# Editing a minibinder against a DUF1318 domain-containing protein

The target was a DUF1318 domain-containing protein from Gammaproteobacteria.

Target sequence: MKASKLLVTFTALSMAFSAWALSLDSAKNQGLVGETASGYLAAVSSNAQVQALIDDVNAKRKAKYQQLAKKNGISLSQVEALAGKKAIEKTAKGHYVKVNGSWVKK

Starting binder sequence: EEDDEDDKIAMAFEELLELLEKSGDITIDEARDLFRDVAKKHLPDELTNILVSFFERKISGLKDDKDGYVDYDVVKEFFQDIMDI

All structures and binding outcomes described here were computed, and none was measured.

## R to Y at position 57

Changing R to Y at position 57 of the starting binder, the first parent, was predicted to be strongly deleterious. In helix 3, R57 had rested against target I74, whereas the tyrosine met target G73 and Q78. Binder E5 also lost its salt bridge to target K85. A rigid ring may have been unable to follow the surface as the flexible arginine did.

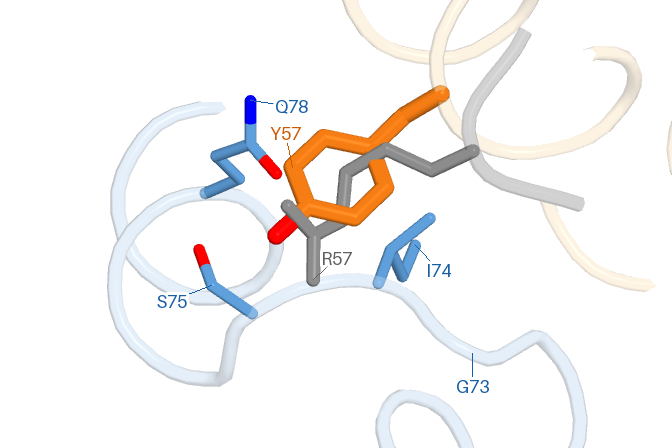
R to Y at position 57, with the old side chain gray, the new one orange, and target G73, I74, S75 and Q78 blue. Only one of the repeated predictions is pictured each time, with dashes for its possible hydrogen bonds; the text goes by what most predictions agree on, which may be fewer bonds.

## S to Y at position 53 and F to Q at position 78

A variant combining S to Y at position 53 with F to Q at position 78 came out far behind in the prediction. In the parent, S53 of helix 3 hydrogen-bonded to target Q78, and F78 of helix 4 lay against target N72 and I74. The variant could not be placed reliably, so crowding by tyrosine and loss of the phenylalanine ring both remained possible causes.

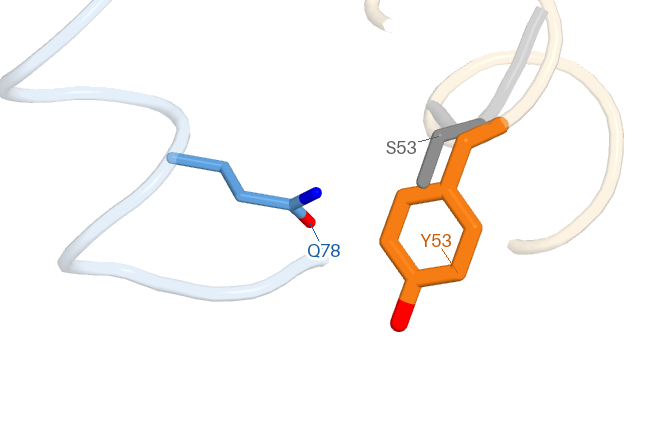
S to Y at position 53 near target Q78, with the variant superimposed on the parent's pose.

## S to T at position 53

The edit S to T at position 53 was predicted to be neutral and was not kept. Serine's hydrogen bond to target Q78 gave way to a glancing contact, suggesting that this bond contributed little.

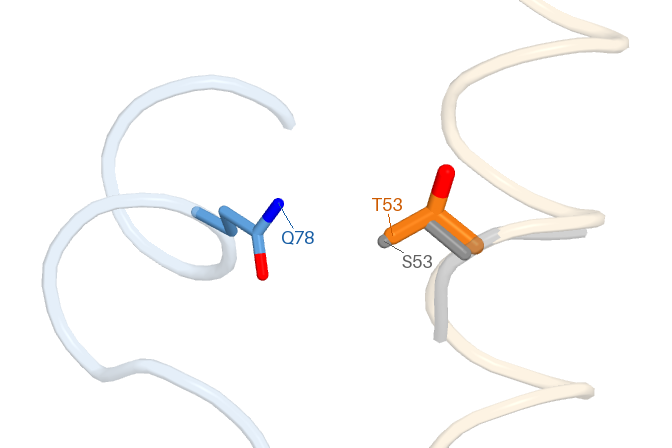
S to T at position 53, beside target Q78.

## I to T at position 85

The prediction put I to T at position 85 far behind the parent. The binder's terminal isoleucine had nestled among target L68, V79, L82 and A83, and with threonine no dependable binding arrangement emerged. A smaller, polar side chain probably suited this hydrophobic patch poorly.

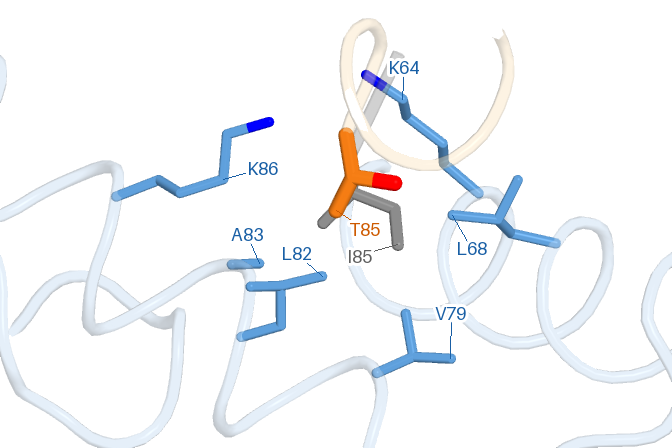
I to T at position 85, with target K64, L68, V79, L82, A83 and K86.

## D to G at position 67 and E to D at position 77

Together, D to G at position 67 and E to D at position 77 were predicted to be harmless but no improvement, and the parent stayed. Binder position 67, in a loop, made no lasting target contact in either form. In helix 4, the shorter D77 preserved the salt bridge to target K71, so either acid could apparently reach it.

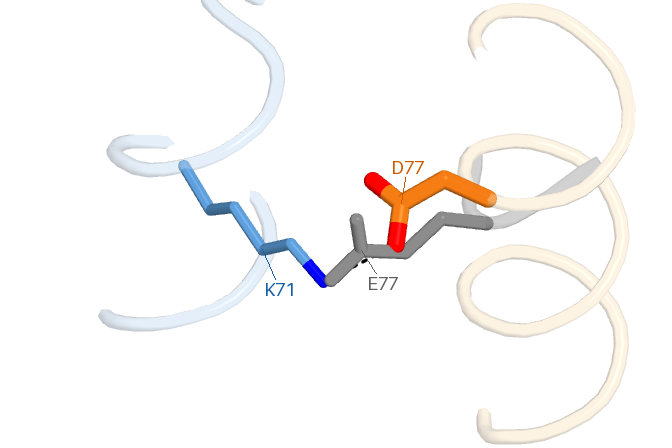
E to D at position 77, beside target K71.

## E to I at position 5 and E to M at position 77

Pairing E to I at position 5 with E to M at position 77 was predicted to be beneficial, and this variant became the parent. In helix 1, E5 had formed a salt bridge with target K85 but also pressed against the like-charged target E89. Isoleucine lay along target K85, K86, E89 and K90, plausibly relieving repulsion while covering the hydrocarbon stems of those side chains.

Binder M77 gave up the salt bridge to target K71 and found no steady partner, while binder I82 lost a backbone hydrogen bond to target K86. Neither edit was tried alone, so the gain belonged to the pair.

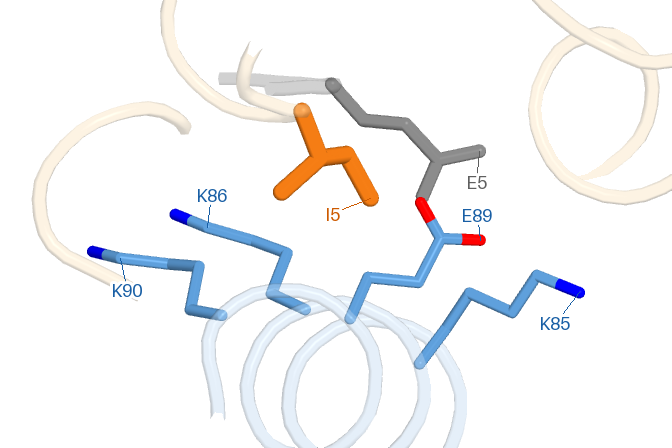
E to I at position 5, with target K85, K86, E89 and K90.

## I to L at position 82

Against the new parent, I to L at position 82 came out behind in the prediction. Both isomers, in helix 4, only grazed target I74, L82 and K86. Elsewhere, binder L51 gained contact with target L82, binder I85 traded target L82 for L68, and binder I5 left target K85. The altered branching may have shifted how the helices sat.

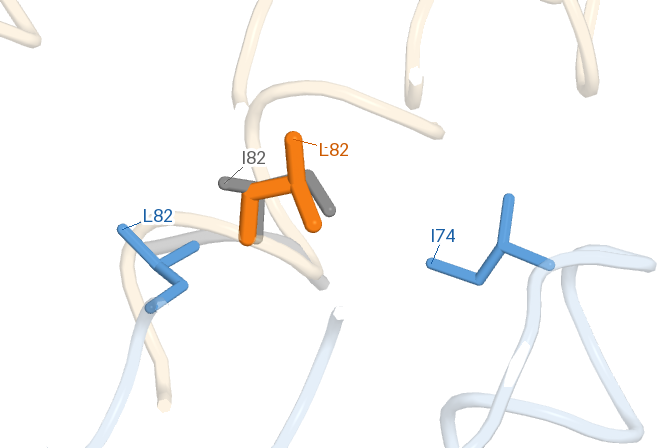
I to L at position 82, near target I74 and L82.

## L to M at position 47 and I to A at position 82

The combination of L to M at position 47 and I to A at position 82 was predicted to be very harmful. In helix 3, methionine extended leucine's contact with target K85 to L82 and K86, and binder A82 made a backbone hydrogen bond to target K86. Binder I50 and L51 gained contacts, but I5, D6 and F54 lost their packing against target K85, K90 and Q78, respectively. This rearrangement could not be traced to either edit alone.

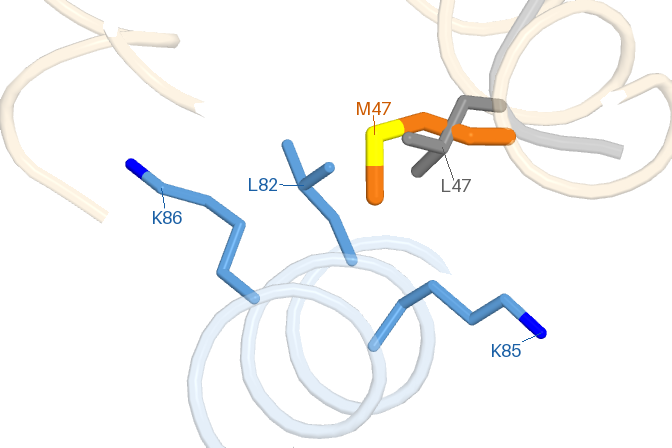
L to M at position 47, with target L82, K85 and K86.

## D to M at position 81

With D to M at position 81, the variant fell far behind in the prediction. From helix 4, aspartate had touched target L68, formed a salt bridge with K71 and hydrogen-bonded to N72. Methionine merely leaned on target N72, and other contacts shifted, including loss of the hydrogen bond from binder S53 to target Q78. Nonpolar contact seemed a poor substitute for the carboxylate.

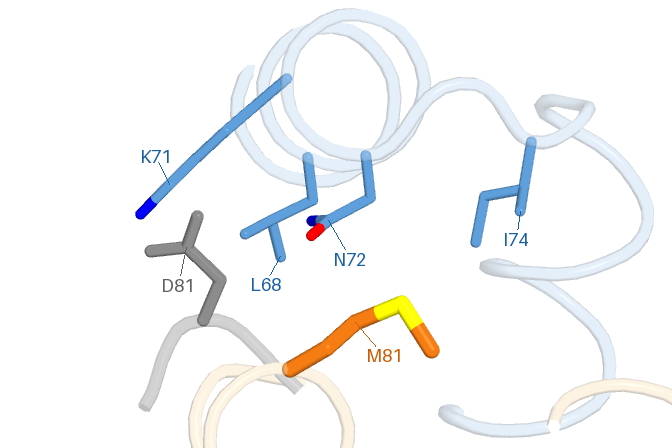
D to M at position 81, with target L68, K71, N72 and I74.

## D to E at position 81

Changing D to E at position 81 was predicted to be deleterious, though less so than methionine. Glutamate kept the salt bridge to target K71 but lost the hydrogen bond to N72 and the contact with L68. Together, these variants suggested that both the charge and the short reach of aspartate mattered.

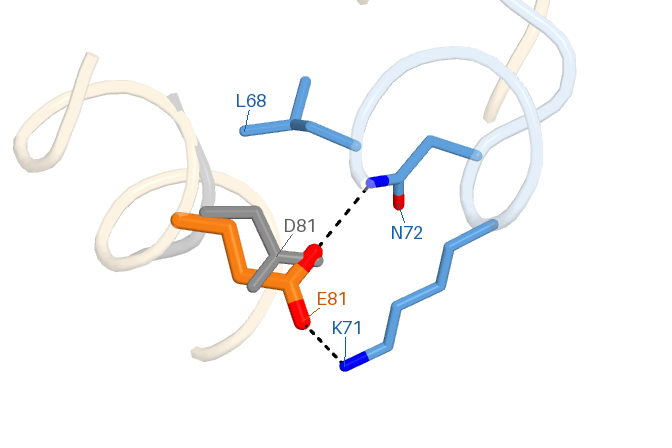
D to E at position 81, with target L68, K71 and N72.

## F to I at position 78

The edit F to I at position 78 was predicted to be severely harmful. The ring had covered target N72 and I74, whereas isoleucine held no steady contact with the target. Binder I50 and L51 gained contacts as I5, D6 and F54 lost some. Hydrophobicity alone appeared insufficient without the reach and flat face of phenylalanine.

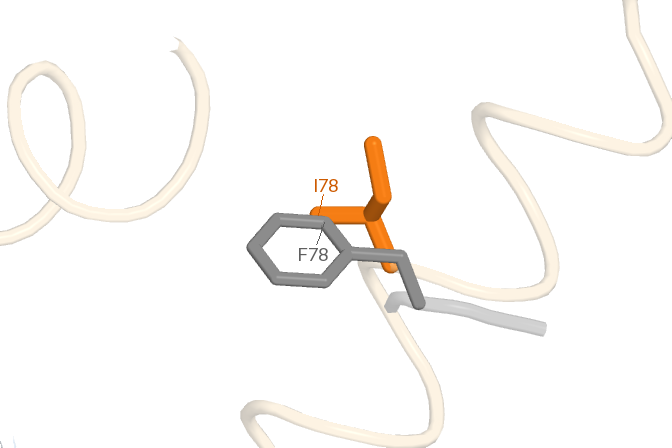
F to I at position 78, with the parent binder superimposed on the new pose and no target residue near enough to draw.

## L to E at position 47

A variant with L to E at position 47 came out ahead in the prediction and became the parent. Like leucine, glutamate lay against target K85. Its charge may have suited this lysine-rich surface, although it formed no salt bridge itself. Elsewhere, binder D4 gained a salt bridge to target K90, and binder D6 and I9 settled against target K86 and L82, respectively.

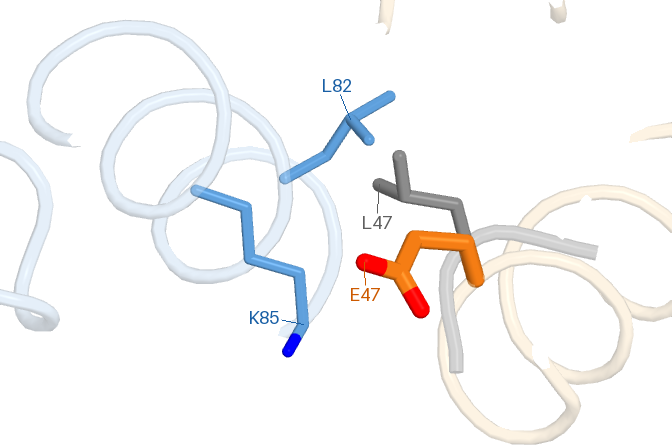
L to E at position 47, near target L82 and K85.

## F to Y at position 54 and M to F at position 83

Making F to Y at position 54 alongside M to F at position 83 was predicted to be strongly deleterious. In helix 3, F54 had fitted among target I74, Q78, V79 and L82, while M83 of helix 4 made a backbone hydrogen bond to target K86. The variant yielded no trustworthy model of the complex. Burying a hydroxyl in a largely nonpolar site may have been costly, but the new ring at position 83 could also have been responsible.

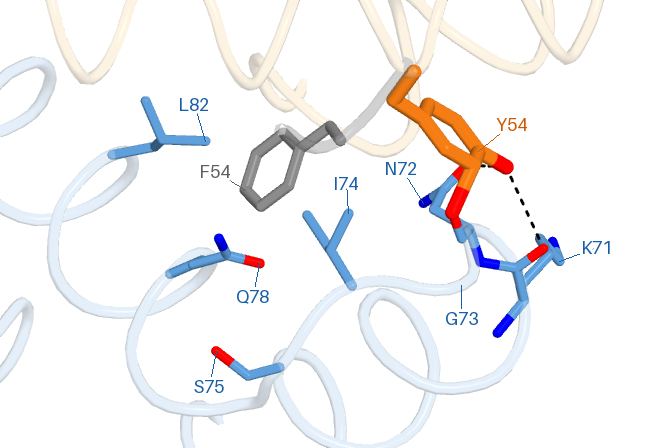
F to Y at position 54, with target residues including I74, Q78 and L82.

## I to L at position 82, with E47 present

Repeated in the parent carrying E47, I to L at position 82 came out far behind in the prediction. This parent had regained the backbone hydrogen bond from position 82 to target K86, and leucine preserved it. Binder I9 lost touch with target L82, but the contacts did little to explain so large a setback.

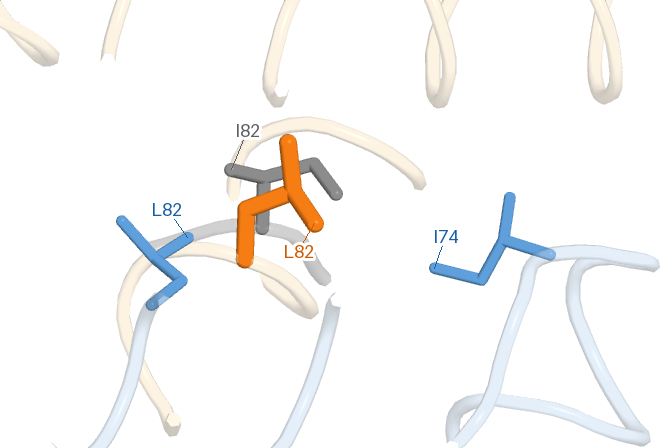
I to L at position 82, shown with target I74 and L82.

## D to T at position 4

Changing D to T at position 4 was predicted to be helpful, and the edit was carried forward. In the binder's opening loop, a salt bridge to target K90 was exchanged for contact with target E89, and binder D6 stopped resting against K90. An uncharged side chain may have sat more comfortably beside the target's glutamate.

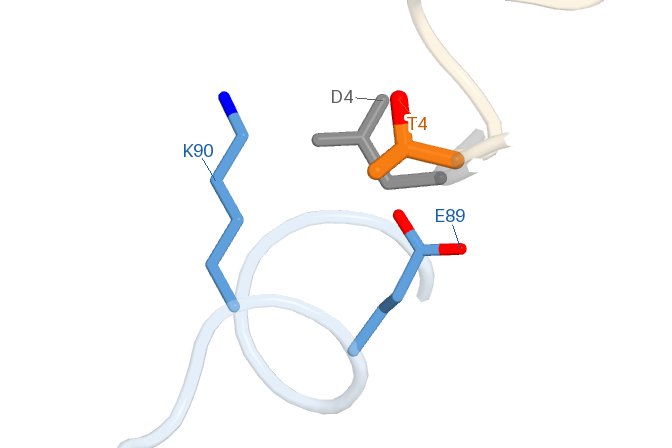
D to T at position 4, near target E89 and K90.

## D to S at position 84

The edit D to S at position 84 came out level with the parent in the prediction and was not adopted. At the end of helix 4, both residues made a backbone hydrogen bond to target K64, an interaction that appeared not to need the acidic side chain.

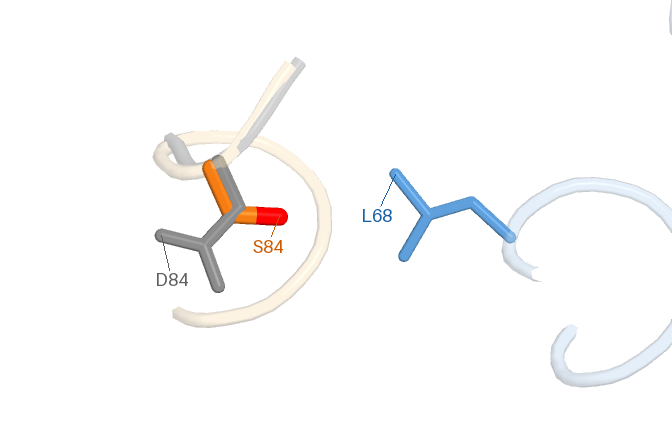
D to S at position 84, near target L68.

## K to L at position 58

The prediction placed K to L at position 58 far behind the parent. From helix 3, lysine had lain against target N72 and hydrogen-bonded to it. Leucine made no persistent target contact, and binder F78 lost its contact with target I74. The long, polar side chain may therefore have helped seat the neighboring ring as well.

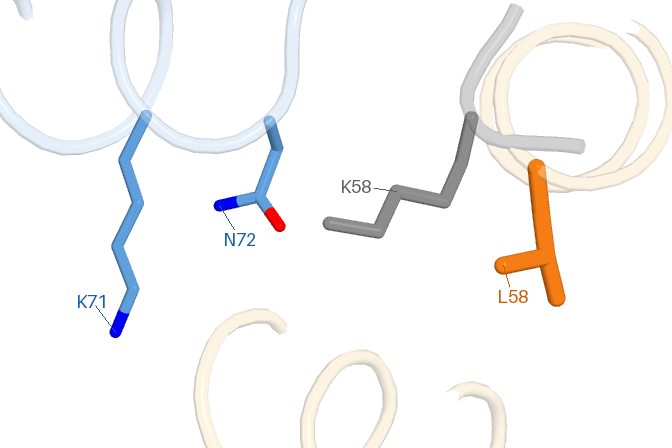
K to L at position 58, with target K71 and N72.

## D to N at position 84

Changing D to N at position 84 was predicted to be neutral, leaving the parent in place. The backbone hydrogen bond to target K64 persisted, as it had with serine, again suggesting that charge mattered little here.

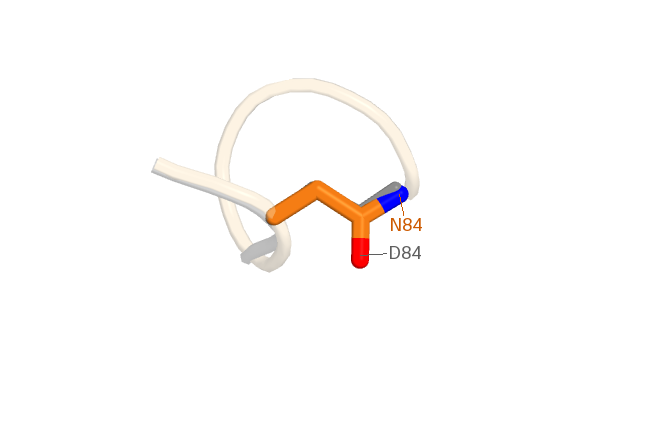
D to N at position 84, with no target residue near enough to draw.

## The resulting design

The best design came out far ahead of the starting binder in the prediction, with a confidently modelled interface. It carried D to T at position 4, E to I at position 5, L to E at position 47 and E to M at position 77.

Final binder sequence: EEDTIDDKIAMAFEELLELLEKSGDITIDEARDLFRDVAKKHLPDEETNILVSFFERKISGLKDDKDGYVDYDVVKMFFQDIMDI

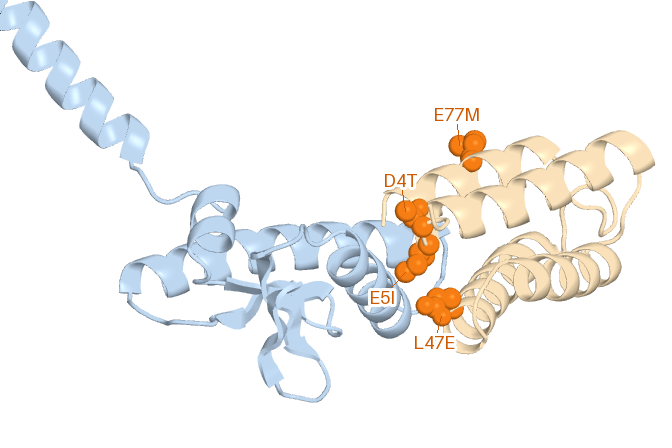
The whole final complex, with the target pale blue, the binder pale orange and side chains that differ from the start as orange spheres.

## What the target wants from a binder

The predictions favored well-fitted hydrophobic side chains over the patch formed by target I74, V79, L82 and A83: phenylalanine at binder positions 54 and 78, and isoleucine at 85. The evidence for F54 rested on its contacts and a paired edit. Isoleucine was also preferred at binder position 82, despite little direct side-chain contact. Beside this patch, the predictions favored precise polar partners, with binder D81 engaging target K71 and N72, and binder K58 reaching N72.

Along the target's charged helix, they favored glutamate at binder position 47, near target K85, and uncharged residues near target E89, namely binder T4 and, as part of a pair of edits, I5. Binder D6 and E46 supplied salt bridges to the lysines there but were never varied. Binder positions 53 and 84 tolerated small polar replacements, and the salt bridge from position 77 appeared dispensable.

The predictions argued against threonine at binder position 85, tyrosine in place of R57, leucine in place of K58 or I82, removing the ring of F78, and lengthening D81 or making it nonpolar.